A cysteine on a strand, with another close by in a loop, marked our site on the bacterial glutathione-dependent formaldehyde-activating enzyme. Around it lay histidines, aromatic rings and a charged loop.

Here is the target: MTETAETVARTGGCQCGALRFRAEALRRDAHVCHCRMCQKAGGNLFMAFVGVEAADFAWTRGTPGAFRSSPHVARGFCPACGTPLFYRHDDSSYLAVAIGAFDRPETIPLAFQFGKAQRLPQVGQLAEVTDDGPIEQTAPDFARSVKATRRQHPDHDTESWPPTVS

And here is the starting minibinder, three helices in 70 residues: MRELLKKIAKALLDYIKGVHKKNKGNGRIEFKKHFIQDLYDEFEYAAANGASIEELEDIVDQMISAIKED

Predicted structure:
């Protein structure tokens, strides 16, 4: 089966906005990786990635930091805010971009998962964990304060960031 | 046992490289190859740093599991 790239361009970046990127097309390989290295690298239960061919990918603001996690692998991140951004195998034609770094991550359907031998049991239990409900309903003043004060780039491109304040 | 595990790990890596070579253009197979390469690199690092037989066996088991995943 031939892998067909999606043709819809997408943008994204780190939390603080120091790094931004554009992906002209995505591979159809969006996935979750459960391996222990991905749990550590993302500080999370797993990491989720989608491949972007090098020719389709560009940094539009800033330069990522890189950690050589093994002889063949570099993991990219924002040096200012720490956001994990990519995984790259030296021999690949593509960059595995963290799905959470995209401006519209809900538009990227997962196709498969890898490393299931190391999958944490909490992943399978999410539907059964108590749902506290939306914070906008349970703590509205707190939710408004977080939105008004958070140091987070919006989910779209900007000409500059952060905004100048006098 | 350590030598046998190393031979098995290398054989698993060589196997997936061969599968990928016969299936150039298949992105899931290419990713699987990279994933198994990463596990092999972990095996080499662990072996060089005195990992136990059980730790090395665990990595090999992960490589086998990854080959079996669709």
């Amino acid at each position: 089966m031939t892998e067909t790239a999606e043709t819809v361009a997408r943008t994204g970046g780190c939390q603080c906005g120091a790094l931004r990127f554009r992906a002209e097309a995505l591979r159809r390989d969006a996935h979750v990786c459960h391996c222990r290295m991905c749990q550590k690298a993302g500080g999370n239960l797993f990491m989720a990635f989608v491949g972007v061919e090098a020719a389709d990918f560009a940094w539009t603001r800033g330069t990522p930091g890189a950690f050589r996690s093994s002889p063949h692998v570099a993991r990219g991140f924002c040096p200012a805010c720490g956001t994990p951004l990519f995984y790259r195998h030296d021999d690949s034609s593509y960059l595995a971009v963290a799905i959470g770094a995209f401006d519209r991550p809900e538009t990227i359907p997962l196709a498969f998962q890898f490393g299931k031998a190391q999958r944490l049991p909490q992943v399978g239990q999410l539907a059964e964990v108590t749902d506290d409900g939306p914070i906008e309903q349970t703590a509205p003043d707190f939710a408004r304060s977080v939105k008004a004060t958070r140091r987070q780039h919006p989910d779209h491109d900007t000409e500059s960031w952060p905004p100048t304040v006098s | 046992m350590r030598e046998l595990l190393k031979k098995i790990a290398k054989a698993l890596l060589d196997y997936i490289k061969g599968v990928h070579k016969k299936n150039k253009g298949n992105g899931r197979i290419e990713f699987k190859k990279h994933f198994i390469q990463d596990l092999y690199d972990e095996f080499e690092y662990a072996a060089a740093n005195g990992a136990s037989i059980e730790e090395l066996e665990d990595i090999v088991d992960q490589m086998i599991s990854a080959i079996k995943e669709d």

Every structure and binding effect you will meet came from evaluating computer-modelled interfaces, not from measurement. Each variant was built on the best design so far, the incumbent. Substitutions always belong to the binder, and the residues they touch to the target.

## Variant 1

We begin with F31N, in helix 2. The starting design could not be placed reliably, so F31 had no known partners. Carrying F31N, the binder was predicted to bind better, and became the incumbent. N31 hydrogen-bonded to target D29 and Y94 and lay against H31, F112 and F114. Its amide probably supplied an anchor that a phenyl ring could not.

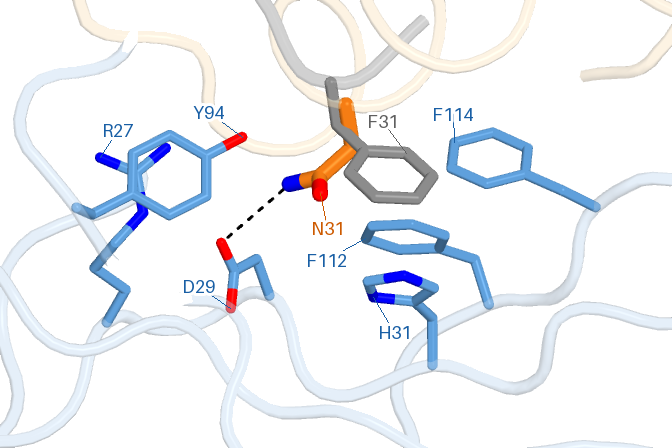
F31N near target D29, H31, Y94, F112 and F114, with the old side chain gray, the new one orange and target residues blue. Each close-up shows one of several predicted models, with close polar atoms joined by dashes; the discussion ignores those that don't recur across predictions.

## Variant 2

Next came E30S+F35Y+Q37N. E30 had formed a salt bridge with target R27 and touched Y94, F35 had rested on C33, C35, F114 and G115, and Q37 on H72 and H89. Modelled in complex, this variant seemed a far weaker binder. It had no dependable placement. Losing the salt bridge may have mattered, but no substitution was isolated.

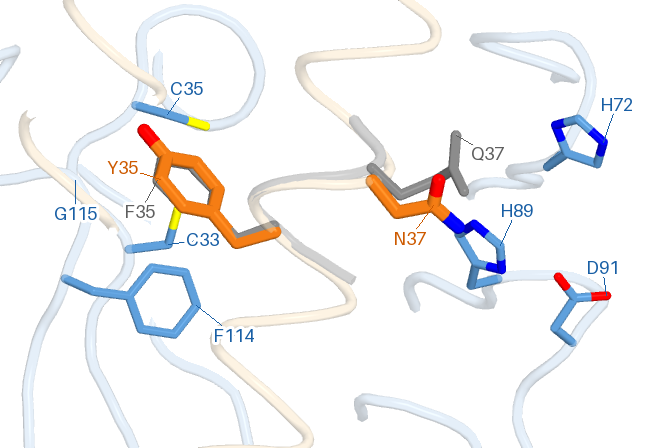
F35Y and Q37N near target C33, C35, H72, H89 and F114.

## Variant 3

In G27L+E30S+N31F, the glycine had only grazed target E3, R27, D29 and F112, while E30 held the salt bridge and N31 its hydrogen bonds. This sequence was predicted to bind more loosely. Its position was uncertain, plausibly because those polar links were gone.

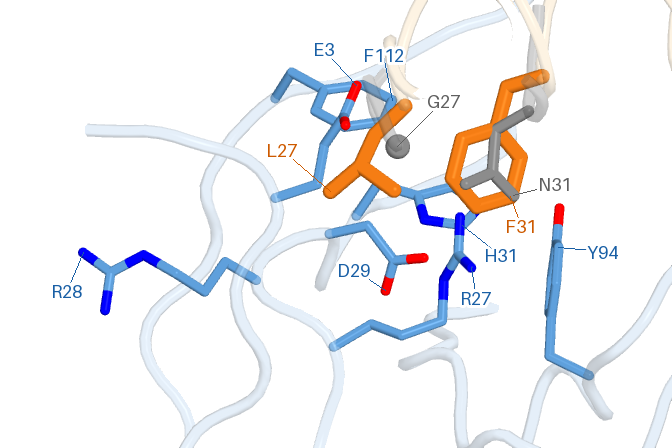
N31F and G27L near target R27, D29, H31 and Y94.

## Variant 4

N31Q lengthened the amide that bonded to target D29 and Y94. Set against the incumbent, its computed binding was inferior. The model could not settle on a placement, suggesting that the amide needed asparagine's exact reach.

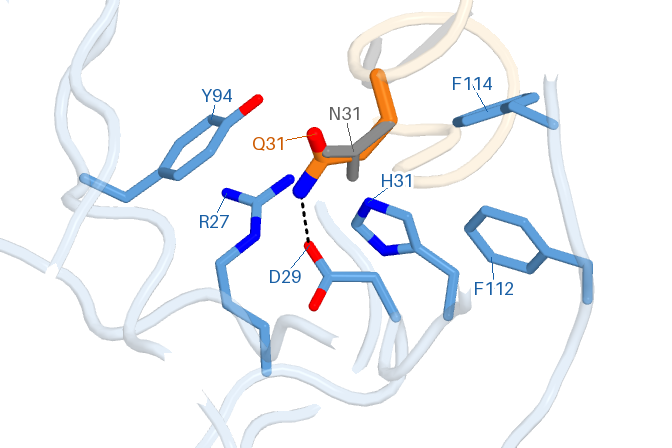
N31Q near target D29, H31, Y94 and F114.

## Variant 5

Now take G27L alone, replacing the glycine that skimmed the target's charged loop. Per the model, binding moved upward, and this became the incumbent. L27 lay against target R27, R28 and D29. Leucine probably covered the carbon portions of those residues, and may also have steadied helix 2.

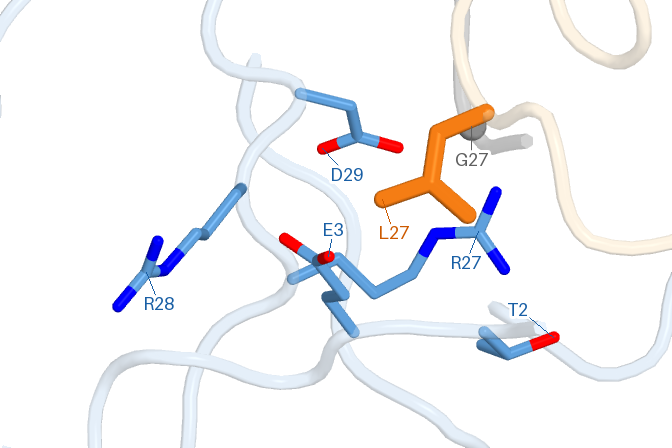
G27L near target R27, R28 and D29.

## Variant 6

L27D+D41W+E69Y changed that leucine and two acids. D41 had nestled against target S70, P71 and H72, hydrogen-bonding to S70 and H72, and E69, in helix 3, had bonded to the backbone of G115 and K116. The combination was a large predicted loss for binding.

D27 gained a salt bridge to target R27 but sat near the like charge of D29. W41 touched H72, V73 and H89 without the old hydrogen bonds, and Y69 found no lasting partner. Repulsion and lost bonds probably outweighed the gains, which included a bond from binder D38 to H89.

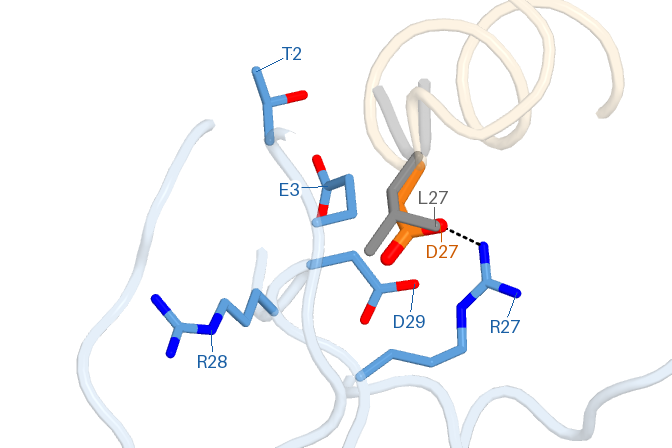
L27D near target R27, R28 and D29.

## Variant 7

H34L+D41S+E69D changed those two acids again, along with H34, which had touched target H89, S92 and Y94 and hydrogen-bonded to Y94. Carrying these, the binder was expected to bind worse. L34 kept its neighbours but lost the bond, S41 reached only P71, and D69 merely brushed the target. Although binder D38 gained a bond to S70, the lost hydrogen bonds were the likely cost.

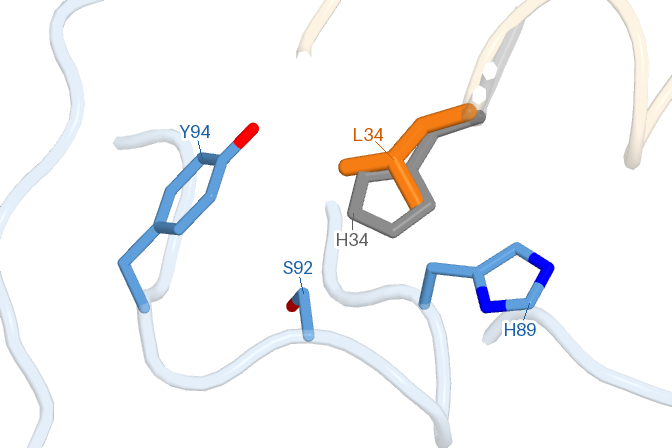
H34L near target H89, S92 and Y94.

## Variant 8

In E30T+E42R+Q62M, E30 had paired with target R27, E42 had grazed M37, and Q62 had leaned on Q118. The modelled variant seemed a much weaker binder. No trustworthy complex emerged. Removing the acid at 30 was again a suspect, though the other substitutions could have contributed.

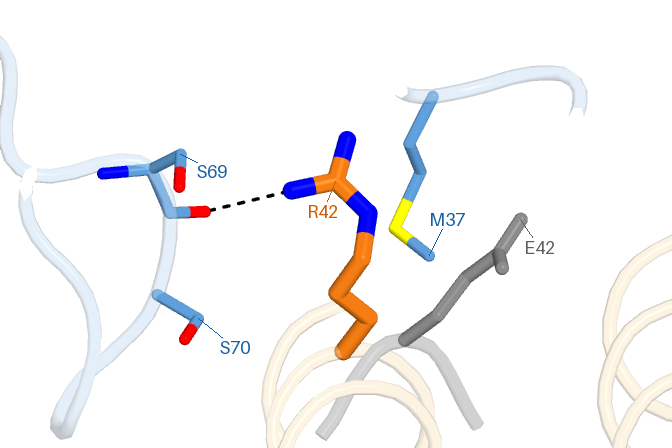
E42R near target M37, S69 and S70.

## Variant 9

N26S altered a binder loop residue with no lasting target contact. The sequence was predicted to bind about as tightly as before, and the incumbent stayed. S26 was equally detached, and a new bond from binder D38 to target S70 brought no evident benefit.

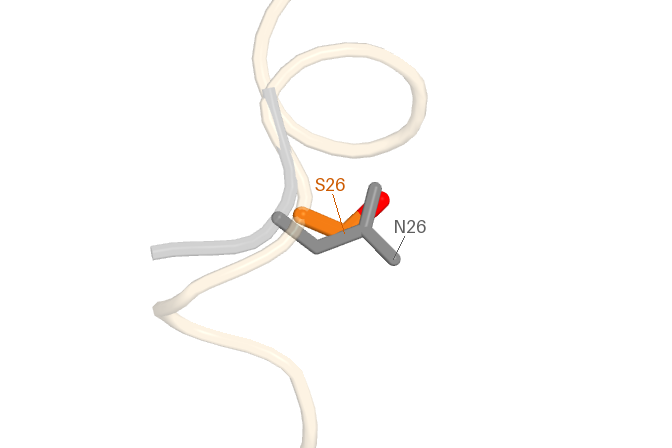
N26S, with no target residue close enough to draw.

## Variant 10

K7A+N26S+I53V involved helix 1, the loop and helix 3, all at positions without persistent target contact. Against the incumbent, predicted binding was essentially indistinguishable, and nothing was kept. The new residues also stayed off the interface, which probably explains the tie.

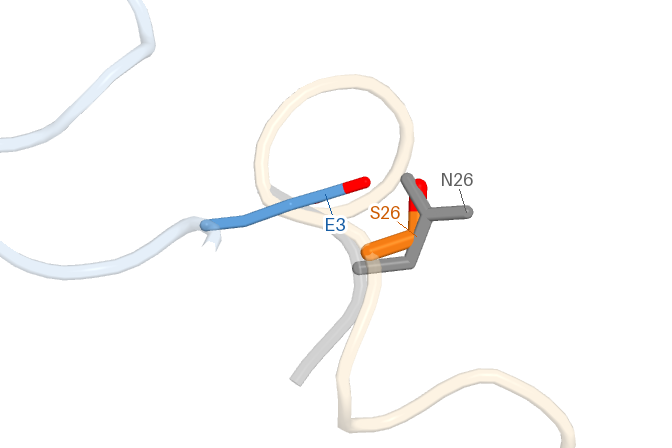
N26S near target E3.

## Variant 11

F35E put an acid where the ring had covered target C33, C35, F114 and G115. Per the model, binding moved downward. E35 still touched F114 and bonded to the G115 backbone, but left the cysteines. Even with new bonds from binder H34 and D38 to H89, charge seemed a poor exchange for nonpolar cover.

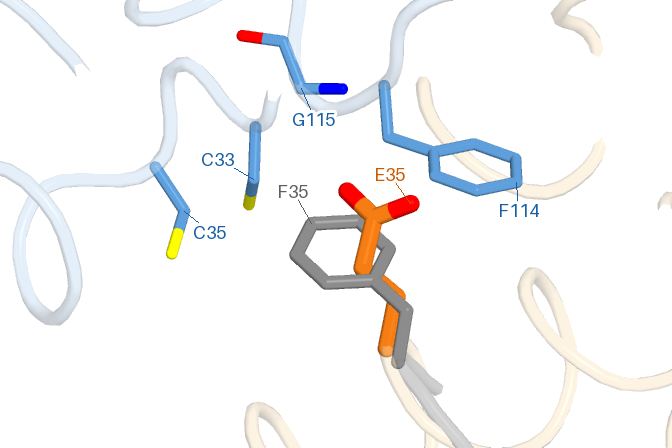
F35E near target C33, C35, F114 and G115.

## Variant 12

K32N+F35L+L39Y changed that same ring, along with K32, which had touched target F114, and L39, which had scarcely reached M37. Together they were a predicted gain for binding, and all were carried forward.

N32 stayed on F114, and L35 kept target C35 and F114. Y39 lay against C35 and M37 and hydrogen-bonded to Q118, while binder N31 lost touch with F112, and H34 with S92. Tyrosine's reach is an appealing explanation, but we cannot credit it separately.

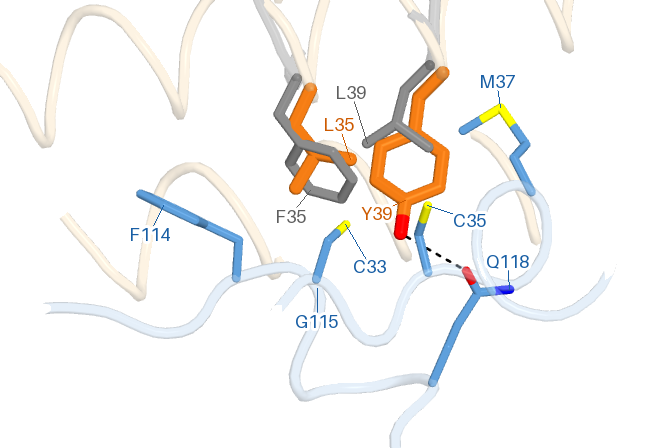
F35L and L39Y near target C35, M37, F114 and Q118.

## Variant 13

D38A trimmed an aspartate that touched target M37 and Y87 and hydrogen-bonded to Y87. Carrying it, the binder was predicted to bind worse. A38 retained only M37, so the link to the tyrosine probably mattered.

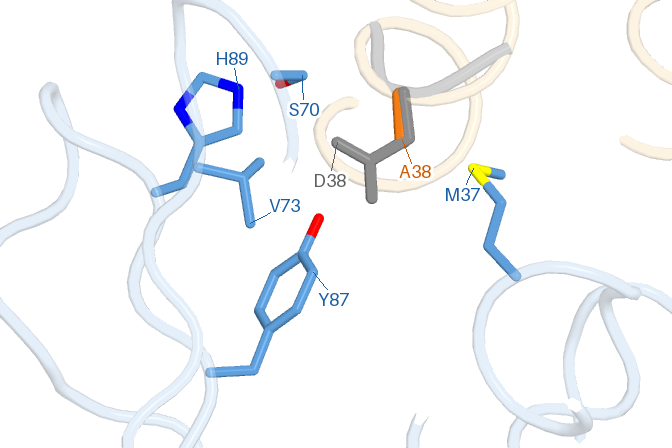
D38A near target M37 and Y87.

## Variant 14

K7A+I16Y+K68E changed helices 1 and 3, where none of these residues had a stable target contact. Modelled in complex, the variant seemed a stronger binder, and became the incumbent. The new residues made no lasting contacts either, and binder E69 lost its bond to the G115 backbone. The contacts did not explain this gain.

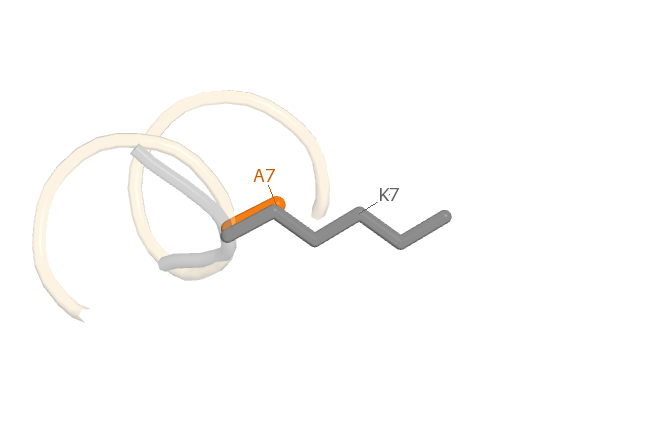
K7A, with no target residue close enough to draw.

## Variant 15

D41Q replaced the aspartate bonded to target S70 and H72 with a longer, neutral amide. This sequence was predicted to bind far more loosely. It could not be positioned with confidence, suggesting that this loop wanted aspartate's short reach, its charge, or both.

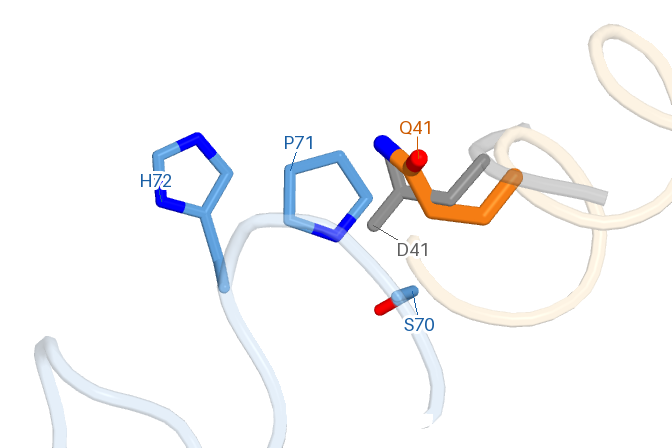
D41Q near target S70, P71 and H72.

## Variant 16

E30D shortened the acid that paired with target R27 and touched Y94. Set against the incumbent, its computed binding was about equal, and E30 stayed. D30 kept the salt bridge but left Y94, while binder L27 picked up F112. Here charge apparently mattered more than length.

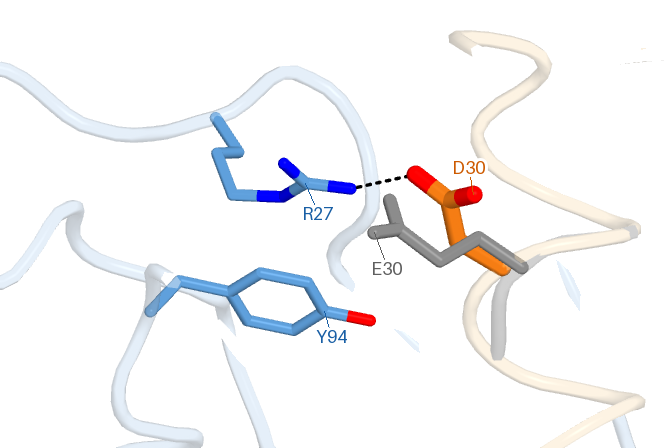
E30D near target R27 and Y94.

## Variant 17

E30W+D41L+E69I put hydrophobic side chains in place of acids that had engaged target R27 and Y94, the loop from S70 to H72, and K116, respectively. Per the model, binding moved sharply downward. No reliable placement remained, probably because the salt bridge and the loop's hydrogen bonds were removed together.

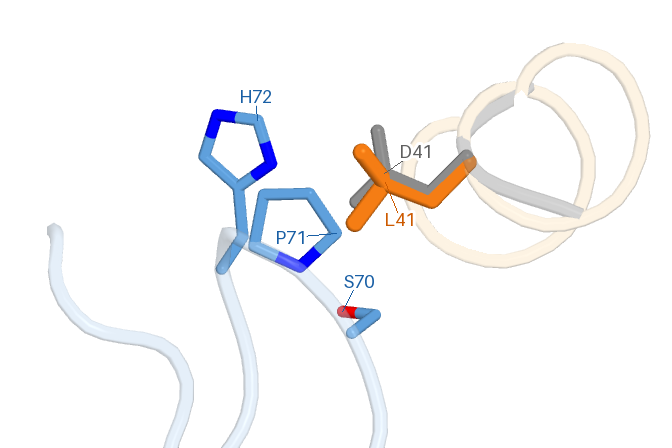
D41L near target S70, P71 and H72, with the variant laid onto the earlier design's pose.

## What this target wants

The best design was variant 14, carrying K7A+I16Y+G27L+F31N+K32N+F35L+L39Y+K68E. It had a confidently modelled interface and was predicted to bind far better than the start.

Here is its sequence: MRELLKAIAKALLDYYKGVHKKNKGNLRIENNKHLIQDYYDEFEYAAANGASIEELEDIVDQMISAIEED

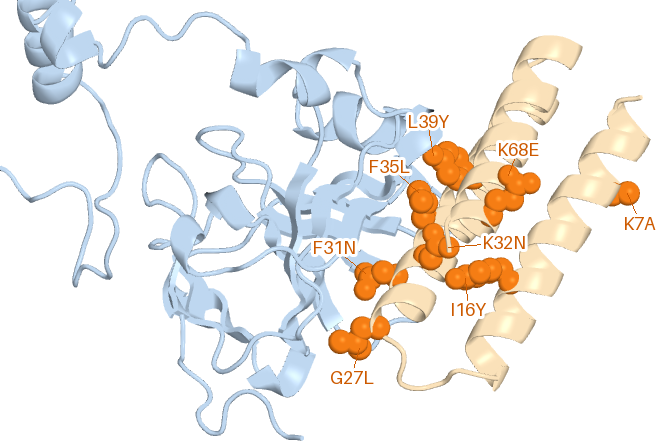
The final complex, with the target pale blue, the binder pale orange and side chains that differ from the start as orange spheres.

The predictions favored an interface carried by binder helix 2, with closely fitted polar groups. They favored asparagine at 31 for target D29 and Y94, aspartate at 38 for Y87, and aspartate at 41 for S70 and H72. Either acid served at 30, opposite R27. Histidine at 34 also bonded to Y94, though it was never tested alone.

Around these anchors, they favored leucine at 27 against the charged loop and a nonpolar residue at 35 over target C35 and F114. Tyrosine at 39, reaching M37 and Q118, belonged to a favored combination. Binder R28 on F112 and F114, Q37 on H72 and H89, and helix 3 on K116 and Q118 added further contact.

The predictions argued against glutamine at 31 or 41, phenylalanine at 31, glutamate at 35 and alanine at 38. On evidence from combinations only, they also discouraged removing the acid at 30 or placing one at 27, beside target D29.